Scientist: The target is a DUF4426 domain-containing protein.

Target sequence: MRRLSAMLSLLIALAAPAMAADSASLNRQQQFGDVTIHYNAFGSGMLQPSIARDKGLTRSKGMGVINITAIKDGKTVTASVDGSVADLTGRKEALSFRPISENGSVNYIAQYDVQPDTSATYIFTINVKTVDEQVHTLSFNQEIFSDP

Starting minibinder: MDIEKLKNEIIDDVVPLVLKGELTEEAVDKILTKYHKKFKLSSTLSLVVLAILYGLYQDKGLGKRIKKKYKSPEEQIRELKKILKNEFKVLDDQ

Here is the predicted structure of the unmutated complex.
């Protein structure tokens, strides 16, 4: 049920291109003209301890991570990223993204509260504004099991 | 660092696990640990790789869908590799 719901949500959001494309979907990306937005959410327990320490991220059963990367012409581009996460009970939290940059590449990371020691579904709404001033809004659901 | 070598080696490790339904959280952690050490990945690059691998782990039915769409094992491997190469394109700018 959860897998079918996620696939149906992606198909609805990308009806024309997704239906013509590969049904073996790995869709943690969405294309907006010449910009592609990659998005991934996971429990912070998946972070390697040294990476969490080096980037000032918290590893905790009660914390999730979301990563956003904007790609134009095969290169990451800077953007303004904001958004929110909600659970199925309607609890909502604003996301505070910060850039992580290295060697001219950039991605955007935020952490948020998740239910510890259980699986729950979270709804993300993300706004990405690239240098061309266009705001791209994406929404997706993600089941997160917060256990290391 | 050779980004193409990194991508291809990760993909080669991941493909059989996806097809066998054995890409677990533990497998993701082991793959990331292996390549973080082997290629001395920056923390930024490791986070991007983790994000891709975790997304693949969470798509639990991927292997079954590939097997349903493509009948021969050779086709299954080839087509899954094409899909994964597209997913890992984000590393080209890292």
């Amino acid at each position: 049920m959860r897998r079918l719901s996620a696939m149906l949500s992606l198909l609805i959001a990308l009806a024309a291109p997704a239906m013509a494309a590969d049904s073996a979907s790995l869709n943690r990306q969405q294309q907006f003209g010449d910009v592609t937005i990659h998005y991934n959410a996971f429990g912070s327990g998946m972070l390697q301890p040294s990476i969490a320490r080096d980037k000032g991220l918290t590893r905790s059963k009660g914390m999730g991570v979301i990563n956003i990367t904007a790609i134009k012409d095969g290169k990451t581009v800077t953007a303004s990223v904001d958004g929110s996460v909600a659970d199925l009970t309607g609890r909502k939290e604003a996301l505070s993204f910060r850039p992580i940059s290295e060697n001219g590449s950039v991605n955007y990371i935020a952490q948020y509260d998740v239910q510890p020691d259980t699986s729950a579904t979270y709804i993300f709404t993300i706004n990405v504004k690239t240098v061309d001033e266009q705001v791209h809004t994406l929404s997706f659901n993600q089941e997160i099991f917060s256990d290391p | 660092m050779d980004i193409e070598k990194l991508k291809n080696e990760i993909i080669d490790d991941v493909v059989p696990l996806v097809l066998k339904g054995e890409l677990t959280e533990e497998a993701v952690d082991k793959i990331l640990t292996k390549y973080h050490k082997k290629f001395k990945l920056s923390s930024t690059l490791s986070l991007v790789v983790l994000a891709i691998l975790y997304g693949l782990y969470q798509d639990k039915g991927l292997g079954k869908r590939i097997k349903k769409k493509y009948k021969s094992p050779e086709e299954q491997i080839r087509e899954l590799k094409k899909i994964l190469k597209n997913e890992f394109k984000v590393l080209d700018d890292q």

Colleague: Every structure and effect on binding here is a computed prediction, not a measurement.

Scientist: What does p.Asp29Ile do in the binder's second helix?

Colleague: Computed binding stays about level. Aspartate only grazes target Gln48, whereas isoleucine rests against target Met46. That hydrophobic pairing brings no clear benefit, so the starting design remains the baseline.

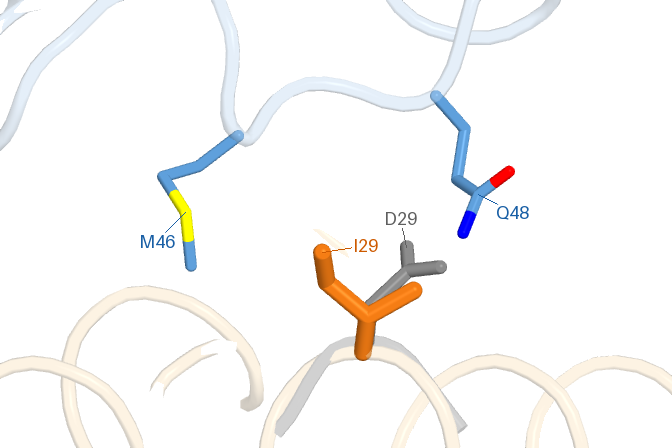
The p.Asp29Ile swap, with the old side chain gray, the new one orange, and target Met46 and Gln48 blue. Throughout, dashed lines are the polar contacts of just the one model drawn; the discussion ignores those that don't recur across predictions.

Scientist: And p.Asp29Asn at the same position?

Colleague: Predicted affinity is again much the same. The light contact shifts from target Gln48 to Met46, and binder Asp93 adds a hydrogen bond to target Thr76. Position 29 seems to tolerate charged, neutral polar and hydrophobic side chains alike. Asp29 stays.

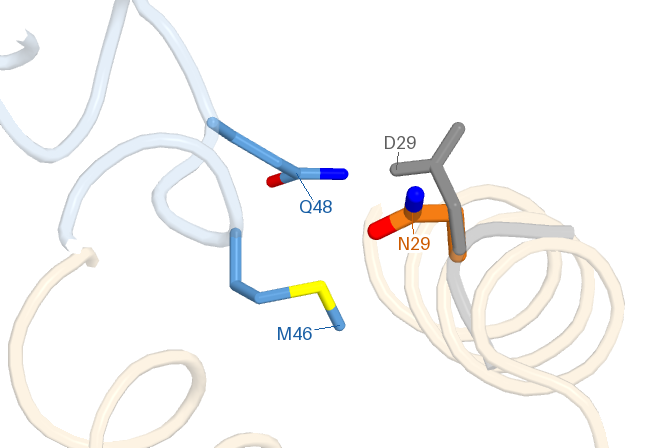
The p.Asp29Asn swap beside target Met46 and Gln48.

Scientist: What about p.Val90Asn in helix 5?

Colleague: The modelled interaction hardly changes. Valine lies against target Thr69 and Ile71, while asparagine meets His38, another strand residue of the target. One contact may compensate for the others, and the baseline keeps valine.

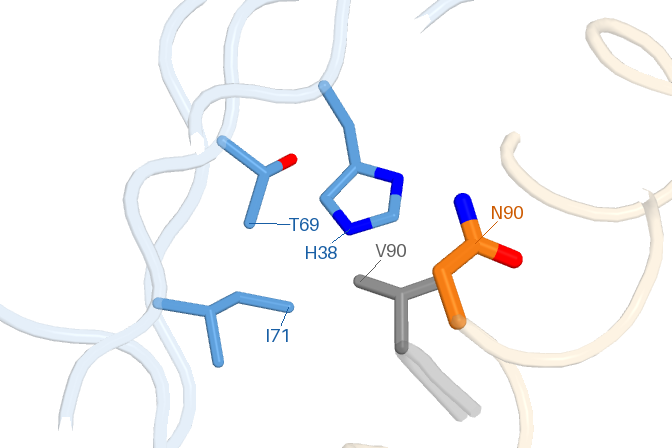
The p.Val90Asn swap with target His38, Thr69 and Ile71.

Scientist: How does p.Ile52Val in helix 3 fare?

Colleague: It is predicted to boost binding and enters the baseline. Both side chains merely brush target Asn40, so the local contact doesn't explain the gain. Elsewhere, binder Leu47 now reaches target Ile109, and binder Gln94 hydrogen-bonds to target Asn107. Removing one carbon may let the binder settle differently.

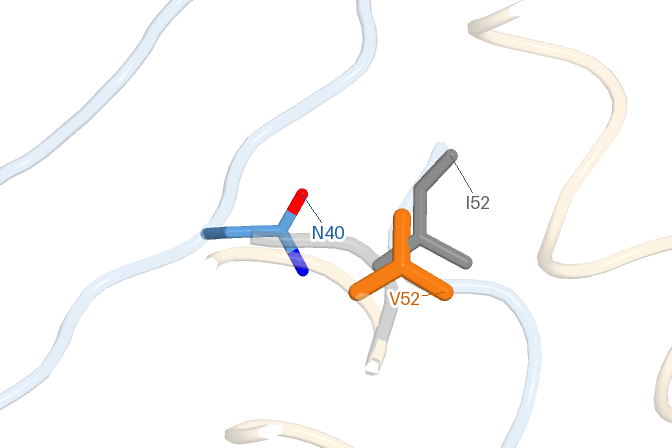
The p.Ile52Val swap near target Asn40.

Scientist: With Val52 in place, what does p.Val90Tyr do?

Colleague: Computed binding goes down, so Val90 stays. In this baseline, valine touches target His38 and Thr69; tyrosine keeps the first but trades the second for Ile71. Binder Leu62 also leaves target Leu26, and binder Gln94 loses its bond to target Asn107. Since the smaller asparagine is tolerated in the earlier trial, bulk seems a likelier problem than polarity.

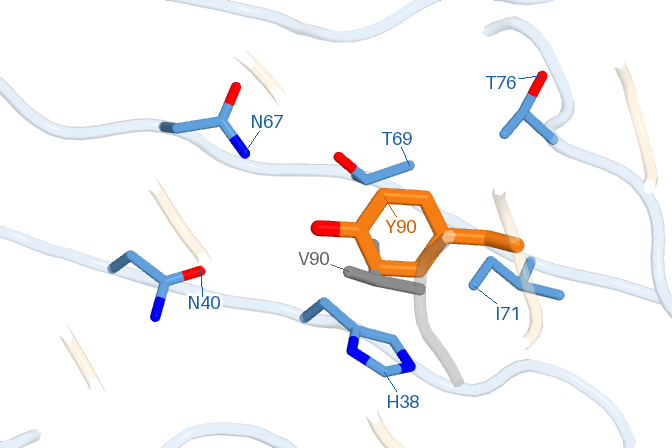
The p.Val90Tyr swap among target residues including His38, Thr69 and Ile71.

Scientist: Further along helix 5, what about p.Asp93Glu?

Colleague: Predicted affinity is lower, and the swap is dropped. Aspartate sits against target Lys75 and hydrogen-bonds to both the backbone and side chain of target Thr76. Glutamate lies against target Ile71 and Gly74 instead, perhaps leaving its charge poorly satisfied. Binder Thr44 also loses contact with target Ile100, as does binder Val90 with target Thr69.

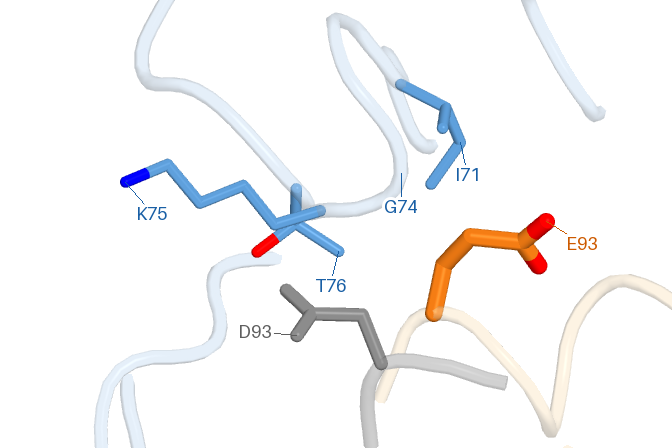
The p.Asp93Glu swap with target Ile71, Gly74, Lys75 and Thr76.

Scientist: What happens with p.Thr44Asn, near the start of helix 3?

Colleague: The modelled interaction gets weaker, so threonine remains. It hydrogen-bonds to target Lys55 and Glu102. Asparagine keeps the lysine bond but exchanges the glutamate bond for one to the backbone of target Ser101, and binder Gln94 loses its bond to target Asn107. The short hydroxyl-bearing side chain may fit better between the two charged partners.

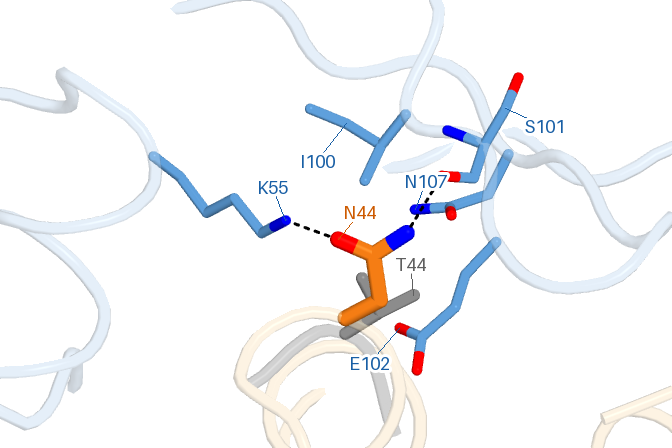
The p.Thr44Asn swap near target Lys55, Ile100, Ser101 and Glu102.

Scientist: And p.Asp93Ala?

Colleague: Computed binding goes up, and Ala93 joins Val52 in the baseline. Alanine gives up the hydrogen bonds to target Thr76, keeps touching target Lys75 and adds target Ile71. Glutamate also reaches that isoleucine, so the advantage may lie in doing so with a small, uncharged group. Both swaps separate binder Thr44 from target Ile100, so that loss cannot explain their opposite outcomes.

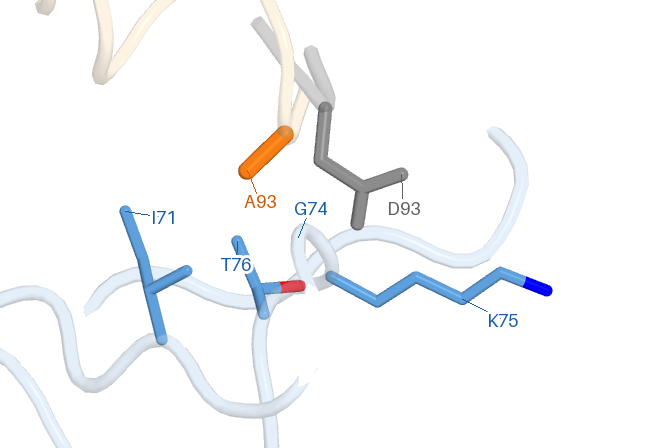
The p.Asp93Ala swap beside target Ile71, Gly74, Lys75 and Thr76.

Scientist: How does p.Thr44Trp compare with that baseline?

Colleague: It is expected to hurt binding and is not kept. Tryptophan spreads across target Lys55, Ile100, Glu102, Asn107 and Ile109, but forfeits threonine's hydrogen bonds. Both replacements at this position lose the bond to target Glu102, suggesting that a well-placed polar group matters more here than broad coverage.

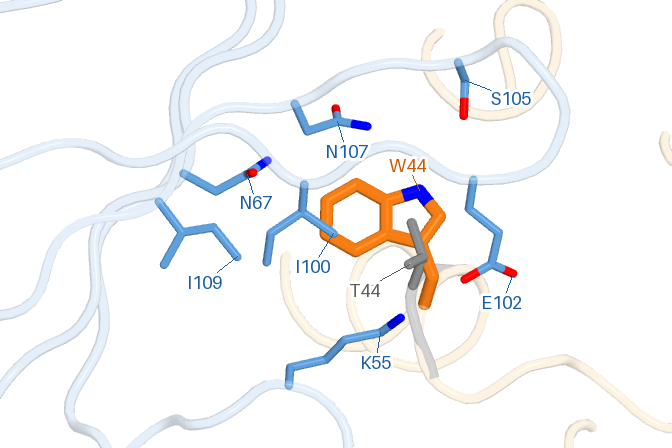
The p.Thr44Trp swap among target residues including Lys55, Ile100, Glu102, Asn107 and Ile109.

Scientist: What does p.Asp59Ala do in the loop after helix 3?

Colleague: It leaves predicted affinity about where it is. Either residue leans on target Leu26, and binder Glu87 gains contact with target Asn27, including a hydrogen bond to its backbone. That addition brings no evident advantage, and Asp59 stays.

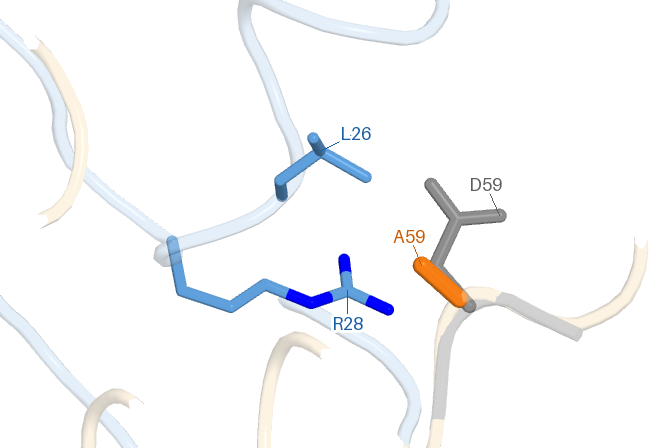
The p.Asp59Ala swap with target Leu26 and Arg28.

Scientist: What about p.Val48Phe in helix 3?

Colleague: The modelled interaction gets far weaker, so valine is retained. It only skims target Asn107, whereas phenylalanine presses against target Thr69. Binder Val90 loses that same threonine, binder Leu62 leaves target Leu26, and the bond from binder Gln94 to target Asn107 disappears. The ring may act as a wedge, displacing helix 5 from the target's strands.

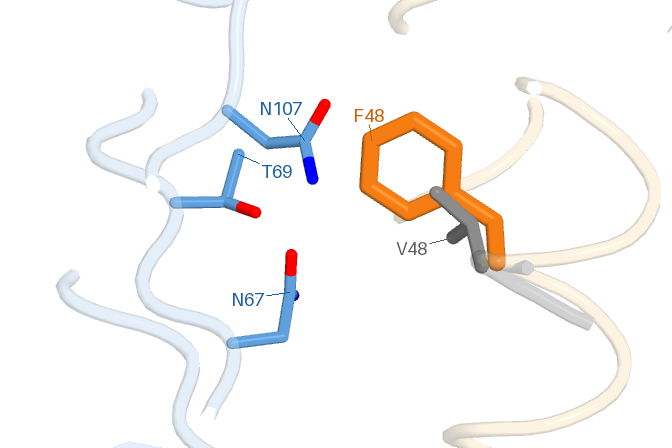
The p.Val48Phe swap near target Asn67, Thr69 and Asn107.

Scientist: And p.Glu87Pro in helix 5?

Colleague: Computed binding is essentially unchanged. Proline keeps glutamate's contact with target Leu26 and also touches target Asn27. Proline often disturbs helices because it lacks a backbone amide hydrogen, but no net cost shows here. The baseline keeps Glu87.

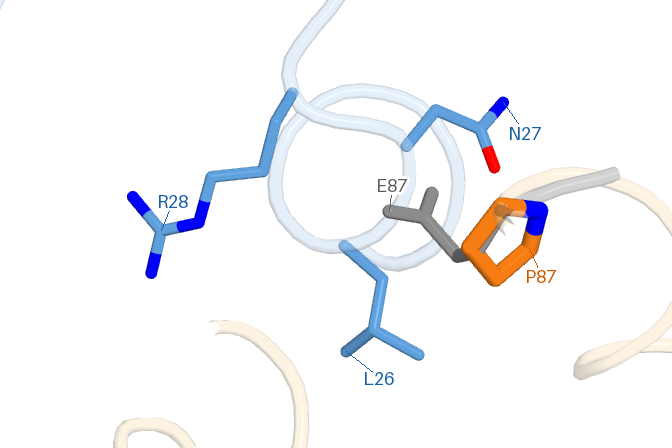
The p.Glu87Pro swap beside target Leu26, Asn27 and Arg28.

Scientist: In helix 2, what comes of p.His36Gln?

Colleague: Predicted affinity is higher, and the swap is carried forward. Histidine scarcely reaches target Gln48, while glutamine hydrogen-bonds to it. A flexible amide that can both donate and accept plausibly suits this partner. Binder Gln58 also shifts from target Gln142, losing a hydrogen bond, to target Phe42, so the effect may not be purely local.

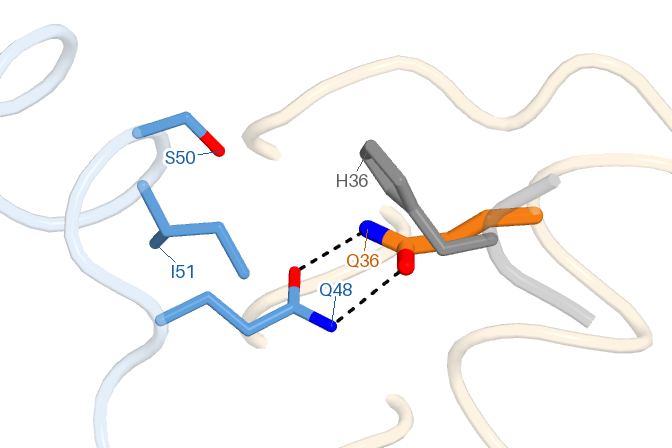
The p.His36Gln swap with target Gln48, Ser50 and Ile51.

Scientist: What does p.Tyr54Met do in helix 3?

Colleague: The modelled interaction gets stronger, and Met54 enters the baseline. Both residues nestle against target Phe42 and Met46, though methionine lacks tyrosine's hydrogen bond to the backbone of target Phe145. Its flexibility may suit this hydrophobic patch, where binder Leu50 now meets target Phe42 too. Nearby, target Arg28 gains a salt bridge with binder Asp59 and loses a bond to the backbone of binder Gly55. Binder Asn86 now bonds to target Gln29 through its own backbone instead of its side chain.

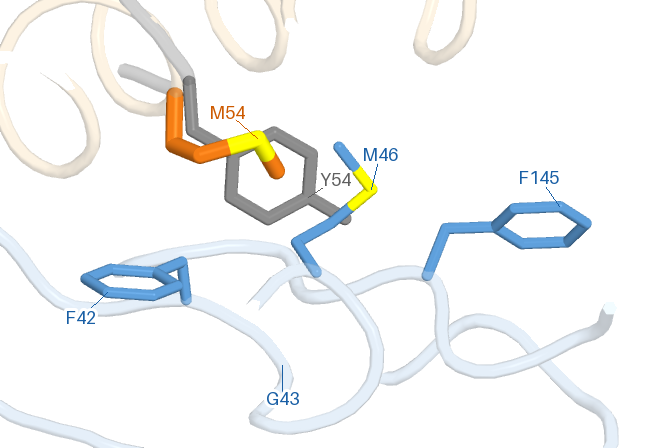
The p.Tyr54Met swap with target Phe42, Gly43, Met46 and Phe145.

Scientist: How about p.Lys89Ser in helix 5?

Colleague: No real change in binding is predicted. Lysine has no lasting contact with the target, and serine only grazes target Gln29 and His38. The position appears peripheral, and Lys89 stays.

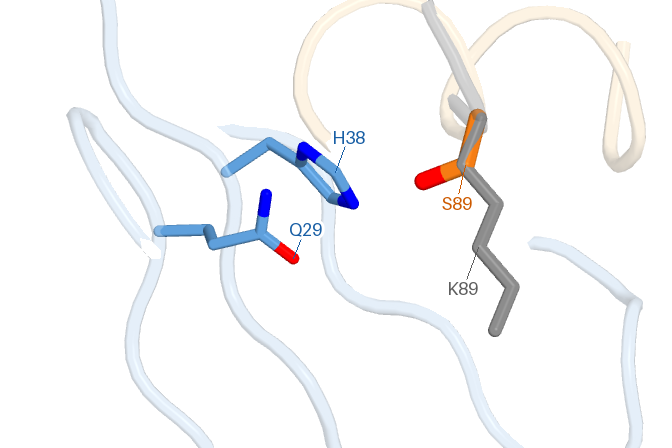
The p.Lys89Ser swap near target Gln29 and His38.

Scientist: And p.Leu19Met in helix 1?

Colleague: Computed binding holds about steady. Neither side chain consistently touches the target, which fits a conservative hydrophobic swap away from the interface. The baseline retains leucine.

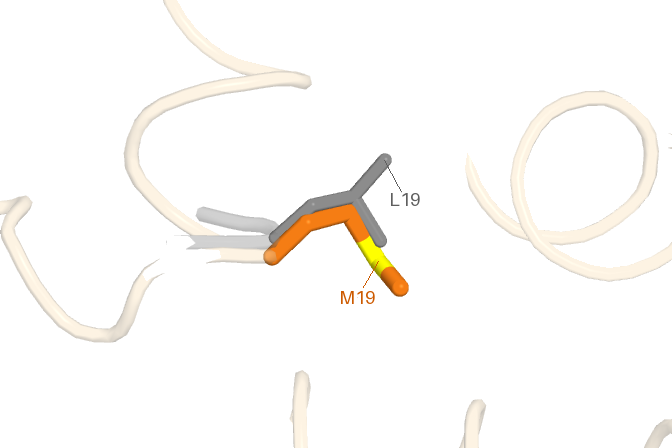
The p.Leu19Met swap, with no target residue near enough to be drawn.

Scientist: What happens with p.Thr33Asp in helix 2?

Colleague: It is expected neither to help nor to hurt appreciably, so Thr33 remains. Threonine's hydrogen bond to target Gln48 goes, and aspartate finds no stable partner on the target. Binder Tyr57 meanwhile gains contact with target Phe145. Either that compensates, or the lost bond matters little while binder Gln36 holds the same glutamine.

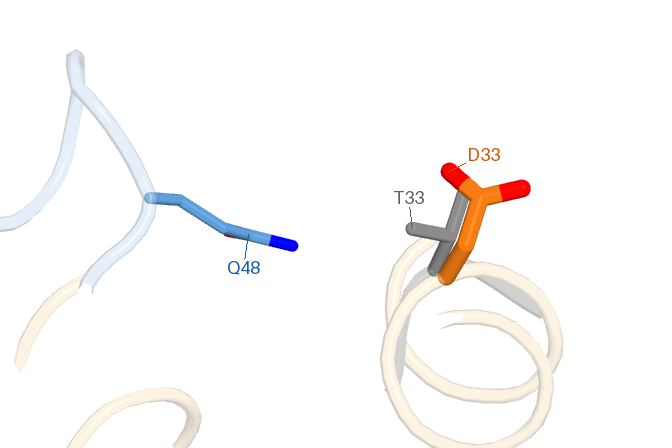
The p.Thr33Asp swap beside target Gln48.

Scientist: What does p.Gly55Asp do in helix 3?

Colleague: Predicted affinity is about the same, and glycine stays. It lightly touches target Arg28 and Asn40, whereas aspartate sits against both and hydrogen-bonds to the asparagine. Binder Leu56, Asp59 and Glu87 gain contact with target Leu26, but the latter two lose their salt bridges to target Arg28, and binder Asn86 loses its bond to target Gln29. The gains and losses seem to cancel.

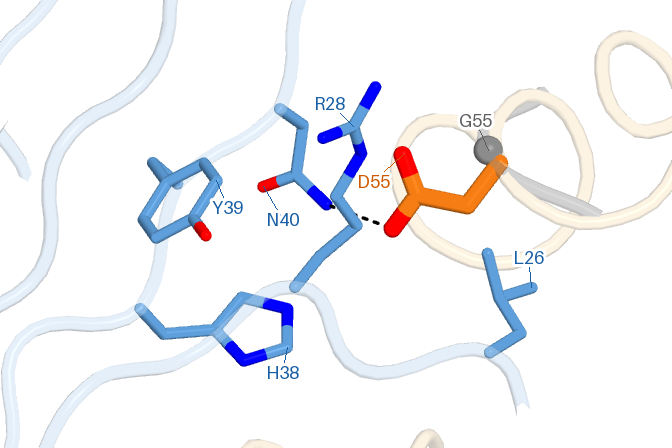
The p.Gly55Asp swap among target residues including Leu26, Arg28 and Asn40.

Scientist: Which design comes out best overall?

Colleague: The one carrying p.His36Gln/p.Ile52Val/p.Tyr54Met/p.Asp93Ala. Its computed binding is far stronger than that of the starting design, and its interface is predicted with confidence.

Final sequence: MDIEKLKNEIIDDVVPLVLKGELTEEAVDKILTKYQKKFKLSSTLSLVVLAVLMGLYQDKGLGKRIKKKYKSPEEQIRELKKILKNEFKVLDAQ

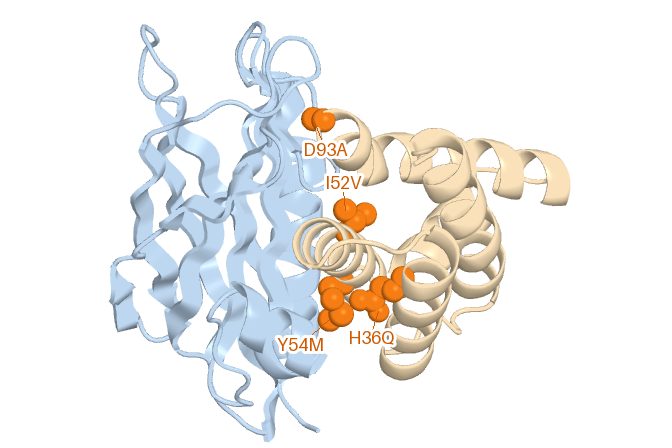
The whole final complex, with the target pale blue, the binder pale orange and the side chains that differ from the start as orange spheres.

Scientist: So what does this target want from a binder?

Colleague: The predictions favor a hydrophobic face on helix 3. Binder Leu47 covers target Ile51 and Ile109, binder Leu50 meets target Phe42 and Leu47, and binder position 54 sits on target Phe42 and Met46, where methionine is preferred to tyrosine.

Around that face, they favor well-placed polar groups: binder Thr44 between target Lys55 and Glu102, and binder Gln36 beside target Gln48. The bond from binder Gln94 to target Asn107 may be worth preserving, since several unfavorable swaps lose it, though no trial isolates it. Binder Asp59 and Glu87 pair with target Arg28, but those salt bridges appear exchangeable for other contacts.

Toward the target's strands and the adjoining loop, the predictions favor compact side chains: valine at binder positions 48, 52 and 90, and alanine rather than an acid at 93. They argue against large aromatic rings at 44, 48 and 90, where the contacts a ring adds come at the expense of existing ones.